The binder, a nanobody, covers a stretch of β-strands on a PilZ domain-containing protein from Rhizobiaceae, along with neighbouring loops and the edge of a helix. This surface mixes hydrophobic and charged side chains. Every structure and binding effect here is computed rather than measured.

Target: MSMLMHVADAKPGQPTTLYKHFYIERPCRILVVGQHLKTKKKYRALLRHISIGGAMLDFSANILLPHHFFLEIEGFREEIGSSLVHRRGTELGLRFNMPLETGFVSRLIRMDFASGAI

Starting binder: QVQLVETGGGLVQTGGSLRLSCKASGRTSSISALGWFRQAPGKERDFVAKIFVRVGFTTYADSVKGRFTISRDNASNMVYLLMNNLKPEDTAVYYCAAQYRPPPGYSTLNQPWYWGQGTQVTVSS

Numbering runs sequentially along each chain, not by an antibody scheme. Changes are always in the binder, and the residues they contact are the target's. Each mutant is built on and compared with the baseline, the best design so far.

## Mutant 1

Problem: Phe52 in CDR2 packs against the target's Leu46, Arg48 and Asp58, and Pro102 in CDR3 against Tyr23. After Phe52→Trp and Pro102→Ile, does the binder attach better?

Solution: No, it is predicted to attach far less well. No reliable pose emerges. Tryptophan may crowd the site, or the loop may need proline's rigidity.

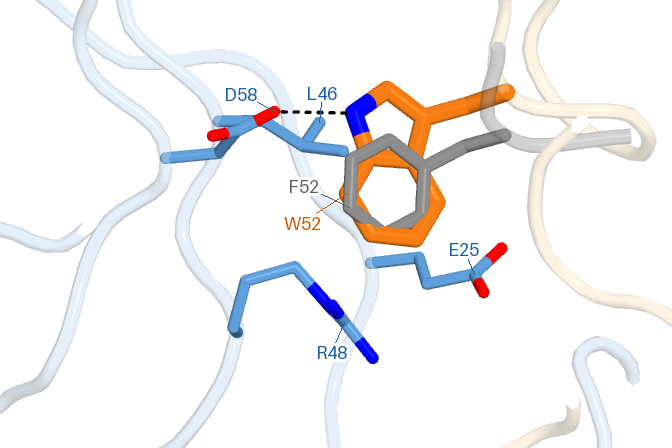
Phe52→Trp near Leu46, Arg48 and Asp58, with the old side chain gray, the new one orange and target residues blue. These views use one predicted model apiece and draw its polar contacts as dashes; the text goes by what most predictions agree on, which may be fewer bonds.

## Mutant 2

Problem: Phe57 in CDR2 lies across the target's Arg44, Ala45, Leu46 and Asp58, while Tyr106 grazes His21, Phe22 and Tyr23. How would binding shift with Phe52→Tyr, Phe57→Ile and Tyr106→Phe?

Solution: It would likely weaken greatly. The complex cannot be modelled with confidence. Losing the flat ring at 57 is a plausible cause, but no change is isolated.

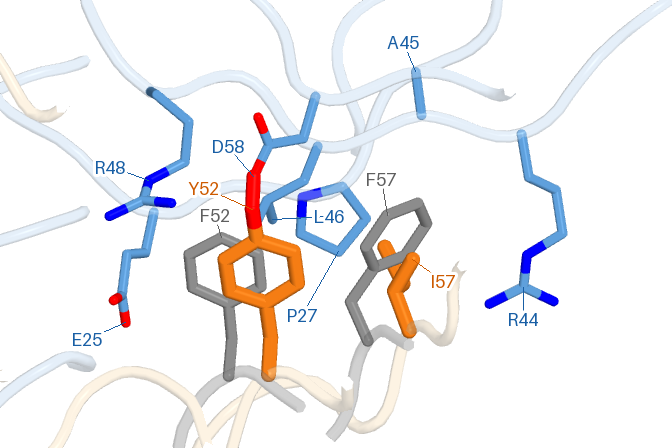
Phe57→Ile and Phe52→Tyr beside Arg44, Leu46, Arg48 and Asp58.

## Mutant 3

Problem: In CDR3, Thr108 brushes the target's His49, while Tyr100 and Asn110 have no steady partner. What do Tyr100→Leu, Thr108→Ile and Asn110→Pro do to affinity?

Solution: Predicted affinity holds about steady, and the baseline stays. Ile108 packs against His21 and His49, but the binder's Leu109 leaves His49 and Met56, so gain and loss may cancel.

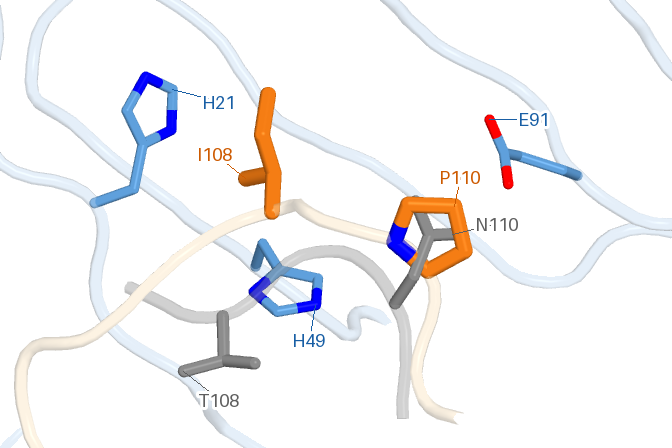
Thr108→Ile and Asn110→Pro with His21, His49 and Glu91.

## Mutant 4

Problem: Phe57 covers the target's Leu46 patch, Pro104 has no regular contact, and Leu109 rests on His49 and Met56. Do Phe57→Trp, Pro104→Tyr and Leu109→Val give tighter, looser or the same binding?

Solution: Looser, by prediction. The pose shifts. Trp57 keeps the old partners and Tyr104 reaches Phe113, but Val109 holds nothing steadily, perhaps because it is too short.

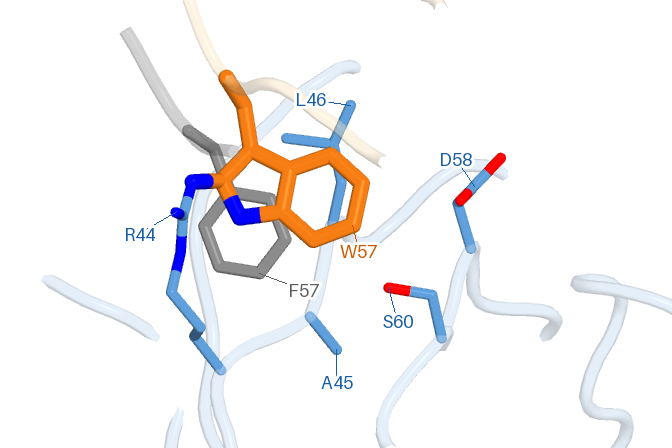
Phe57→Trp over Arg44, Ala45, Leu46 and Asp58.

## Mutant 5

Problem: Thr59 in CDR2 packs against the target's Asp58, Ser60 and Thr90, while Pro104 has no lasting partner. Do Thr59→Ser and Pro104→Asp improve attachment?

Solution: Yes, the binder is predicted to attach better, and both changes enter the baseline. Ser59 hydrogen-bonds to Asp58, its hydroxyl perhaps freer to orient without threonine's methyl group. Asp104 finds no steady partner, though it could contribute indirectly.

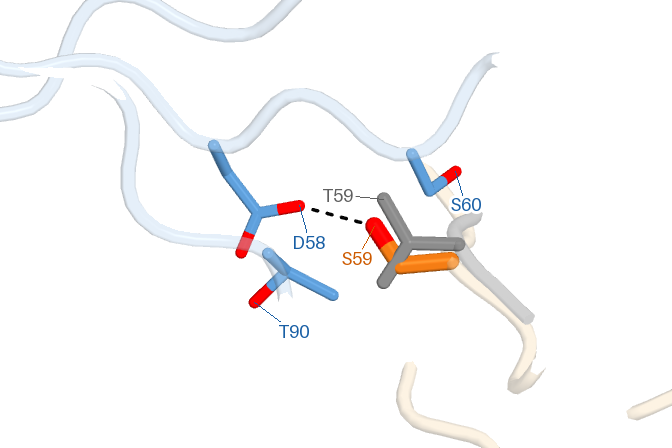
Thr59→Ser beside Asp58, Ser60 and Thr90.

## Mutant 6

Problem: Phe52 sits on the target's Leu46, Arg48 and Asp58, and Arg101 leans on Tyr23. How would binding respond to Phe52→Leu and Arg101→Asn?

Solution: It would probably weaken sharply. No credible pose is found. Both replacements are smaller, and either may give up needed packing.

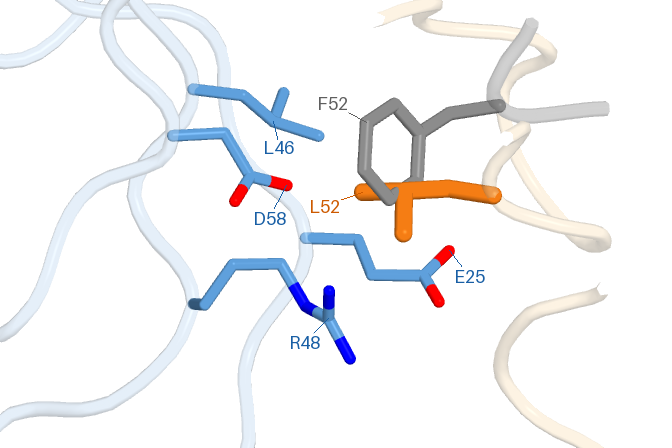
Phe52→Leu near Leu46, Arg48 and Asp58.

## Mutant 7

Problem: Ser32 in CDR1 skims the target's Tyr23 and Glu25, Phe57 covers Leu46 and its neighbours, and Thr108 grazes His49. Describe the effect of Ser32→Asp, Phe57→Tyr and Thr108→Ala.

Solution: Predicted affinity falls steeply. The binder's placement becomes uncertain. Asp32 could repel the like-charged Glu25, though the other changes may share the blame.

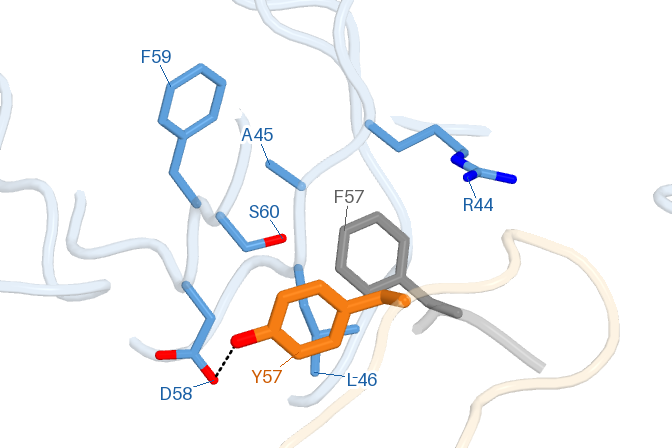
Phe57→Tyr with Arg44, Leu46, Asp58 and Ser60.

## Mutant 8

Problem: Ser32 lies lightly against the target's Tyr23 and Glu25, Phe57 spans the Leu46 patch, and Tyr106 now packs against Phe22. What is the verdict on Ser32→Gly, Phe57→Asn and Tyr106→Glu?

Solution: Much looser binding is expected. No dependable complex forms in the prediction. Two aromatic contacts go at once, and small, polar asparagine seems a poor cover for Leu46.

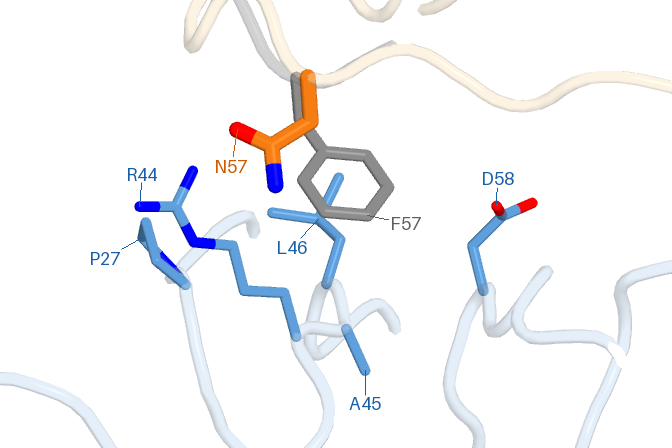
Phe57→Asn near Arg44, Ala45, Leu46 and Asp58.

## Mutant 9

Problem: Phe57 packs along the target's Arg44, Ala45, Leu46 and Asp58, and Ser59 hydrogen-bonds to Asp58. Is attachment better after Phe57→Asn and Ser59→Phe?

Solution: No, it is predicted to be weaker. Asn57 keeps only Leu46. The new ring at 59 meets the target's Leu46, Asp58, Phe59, Ser60 and Thr90, but apparently cannot make up for the lost ring and hydrogen bond.

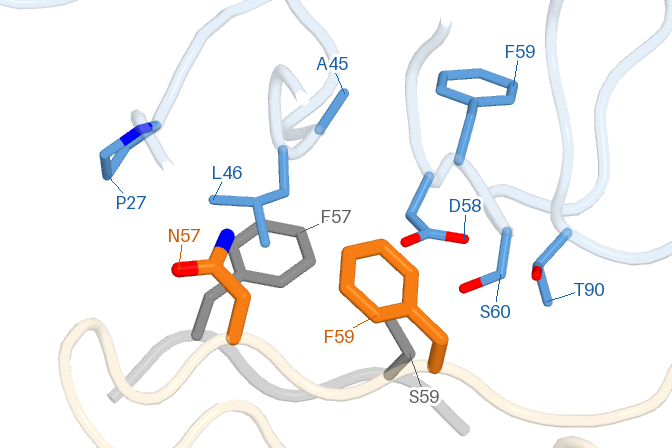
Ser59→Phe and Phe57→Asn with Leu46, Asp58, Ser60 and Thr90.

## Mutant 10

Problem: Phe52 rests on the target's Leu46, Arg48 and Asp58, Gly105 forms a backbone hydrogen bond with Tyr23, and Thr108 brushes His49. How would binding shift with Phe52→Tyr, Gly105→Thr and Thr108→Pro?

Solution: It would probably strengthen, and all three join the baseline. Tyr52 keeps the packing and adds hydrogen bonds to Arg48 and Asp58. Thr105 and Pro108 touch little, while the binder's Leu109 gains Tyr23. A hydroxyl serving two charged groups is the likeliest benefit, which suggests that mutant 2 suffered from its other changes.

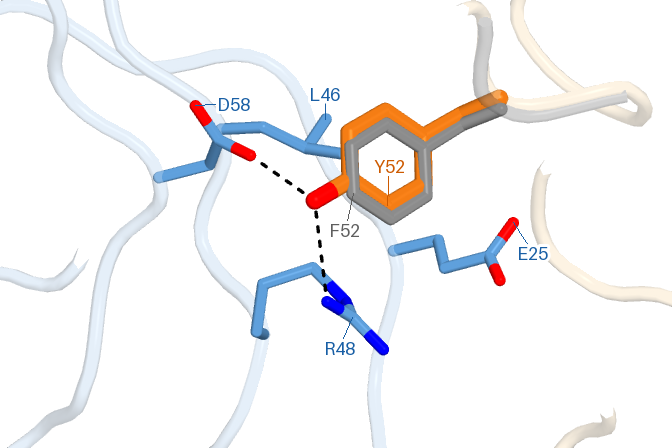
Phe52→Tyr among Leu46, Arg48 and Asp58.

## Mutant 11

Problem: Lys50 forms a salt bridge with the target's Asp58, Val55 packs against Leu46, and Asn110 skims Glu91. What happens to affinity with Lys50→Arg, Val55→Phe and Asn110→His?

Solution: Predicted affinity falls. Arg50 keeps the bridge and hydrogen-bonds to Thr90, but Phe55 lies on Glu25 and Pro27 instead of Leu46, and His110 has no steady partner. The binder's Leu109 also loses Tyr23. The lost packing may outweigh the gains.

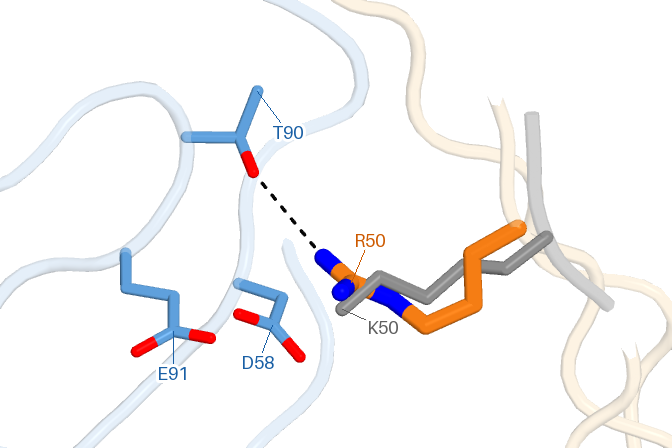
Lys50→Arg beside Asp58, Thr90 and Glu91.

## Mutant 12

Problem: Ser32 grazes the target's Tyr23, Glu25 and Arg48, while Phe57 covers the patch from Arg44 to Asp58. Are Ser32→Asp and Phe57→Glu tightening, loosening or neutral?

Solution: They are predicted to loosen binding greatly. No trustworthy pose remains. Each puts a negative charge near an acidic target residue, Glu25 or Asp58, so repulsion may compound the loss of the ring.

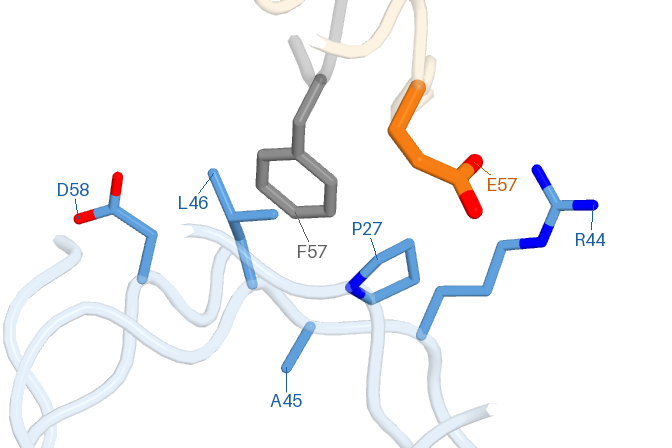
Phe57→Glu near Arg44, Leu46 and Asp58.

## Mutant 13

Problem: Ala33 in CDR1 has no steady contact, and Tyr106 now only brushes the target's Lys20. Does the binder attach better after Ala33→Val and Tyr106→Val?

Solution: Yes, the prediction improves, and both changes are carried forward. Neither valine contacts the target steadily, but the binder's Ser32 gains a hydrogen bond to Tyr23. The loops may settle differently, as the valines' own contacts do not explain the gain.

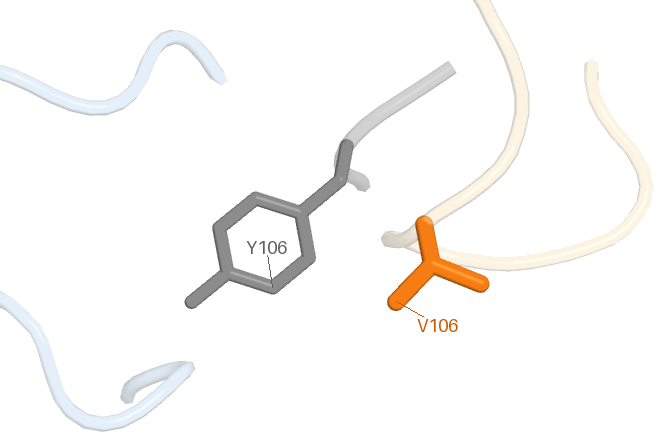
Tyr106→Val, with the old binder laid onto the new pose and no target residue close enough to draw.

## Mutant 14

Problem: Val55 and Phe57 both press on the target's Leu46, with Phe57 also reaching Arg44, Ala45 and Asp58. What would Val55→Ala and Phe57→Tyr do to binding?

Solution: It would likely weaken. Tyr57 keeps the packing and hydrogen-bonds to the backbone of Asp58 and Ser60, but Ala55 hardly reaches Leu46. The binder's Arg54 and Thr105 lose their bonds to the backbone of Glu25 and Lys20. New hydrogen bonds apparently do not repay these losses.

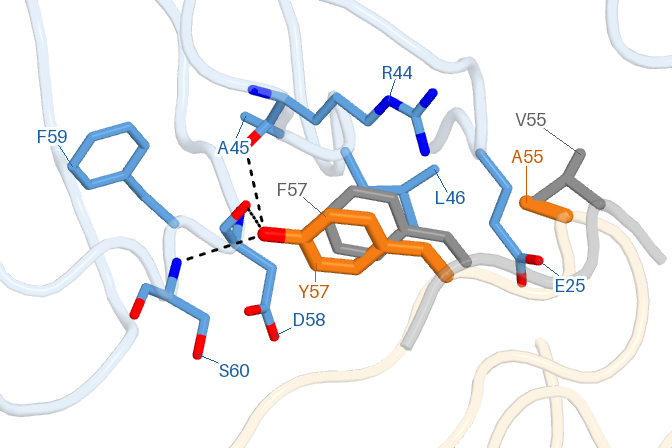
Phe57→Tyr and Val55→Ala with Glu25, Leu46, Asp58 and Ser60.

## Mutant 15

Problem: Ser32 hydrogen-bonds to the target's Tyr23, and Thr105 makes a backbone hydrogen bond with Lys20. Describe the effect of Ser32→Arg and Thr105→Asn.

Solution: Predicted affinity drops sharply. Arg32 forms a salt bridge with Glu25, but the pose moves, Asn105 has no steady partner, and the binder's Leu109 loses His21, Tyr23 and His49. One attractive charge pair seems too little to offset a displaced CDR3.

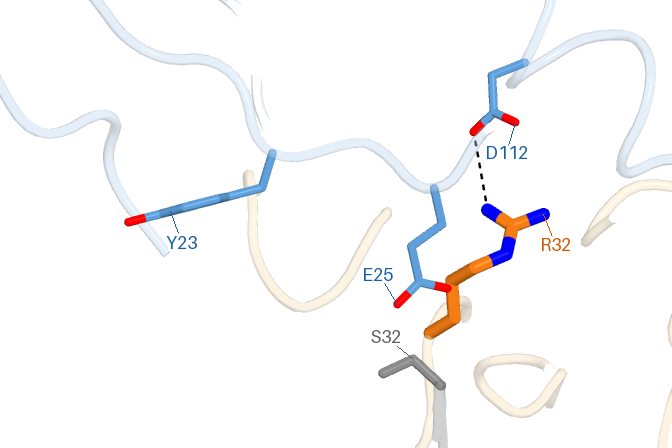
Ser32→Arg with Tyr23, Glu25 and Asp112.

## Mutant 16

Problem: Ser59 hydrogen-bonds to the target's Asp58 and Ser60, and Leu109 nestles against His21, Tyr23 and His49. Do Ser59→Gly and Leu109→Tyr tighten binding, loosen it or leave it alone?

Solution: The modelled binding is looser. Glycine has no hydroxyl for those bonds, and Tyr109 lies on Met56 and His86 instead. In the shifted pose, the binder's Lys50 pairs with Glu91 but nears the like-charged Arg48, and contacts with Tyr23 and Thr90 are lost. Either change could unseat the binder.

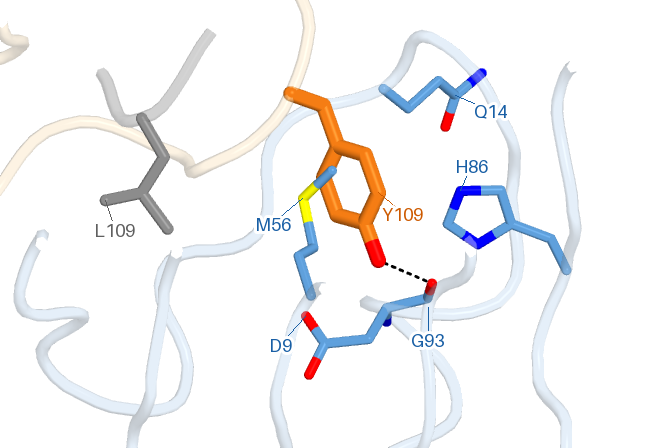
Leu109→Tyr near Met56 and His86, with the old binder laid onto the new pose.

## Mutant 17

Problem: Ser59 bonds to the target's Asp58 and Ser60, and Thr105 has its backbone bond with Lys20. Do Ser59→Thr and Thr105→Gly, both starting residues, improve attachment?

Solution: No, the binder is predicted to attach less well. Thr59 packs without serine's hydrogen bonds, and Gly105 bonds to the Tyr23 backbone again. The pose shifts, and the binder's Phe47 and Lys50 lose Thr90. This fits a preference for serine at 59, although two positions change.

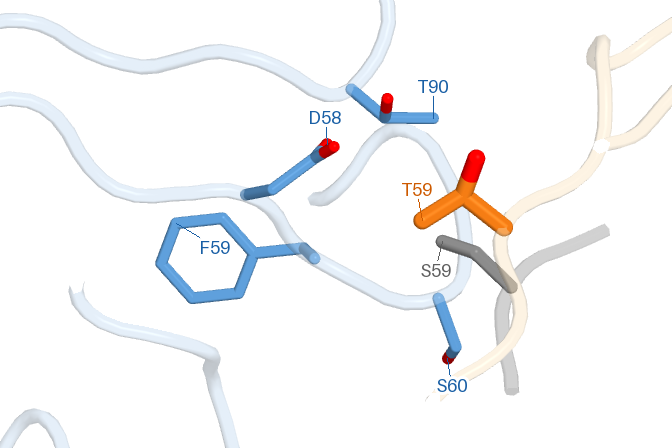
Ser59→Thr beside the target's Asp58, Phe59, Ser60 and Thr90.

## What the target wants

The best design is mutant 13, which carries Ala33→Val, Phe52→Tyr, Thr59→Ser, Pro104→Asp, Gly105→Thr, Tyr106→Val and Thr108→Pro. It is predicted to bind far better than the start, with a confidently modelled interface.

Final binder: QVQLVETGGGLVQTGGSLRLSCKASGRTSSISVLGWFRQAPGKERDFVAKIYVRVGFTSYADSVKGRFTISRDNASNMVYLLMNNLKPEDTAVYYCAAQYRPPDTVSPLNQPWYWGQGTQVTVSS

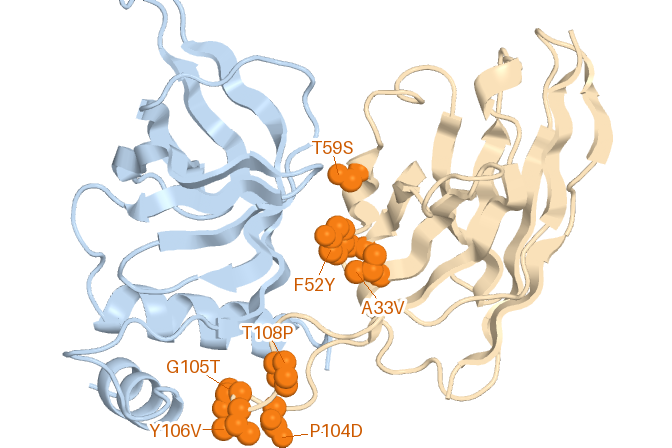
The final complex, with the target pale blue, the binder pale orange and side chains that differ from the start as orange spheres.

The predictions favor an interface centred on CDR2. The target's Leu46 suits hydrophobic cover from Tyr52, Val55 and Phe57, while its Asp58 takes a salt bridge from Lys50 and hydrogen bonds from Tyr52 and small, polar Ser59. The binder's positively charged Arg54 pairs with Asp112, and framework residues Phe47 and Lys65 meet Thr90 and Ser60.

The target's Tyr23 is a second anchor, with a hydrogen bond from Ser32 and packing from Arg101, Pro102 and Leu109. Leucine at 109 appears well sized to reach His21 and His49 too.

The predictions discourage replacing the binder's Phe57, putting a charge at 32, resizing Val55 or Leu109, and giving up serine at 59, though each was tried only alongside other changes. They favor new polar contacts that leave the existing packing in place.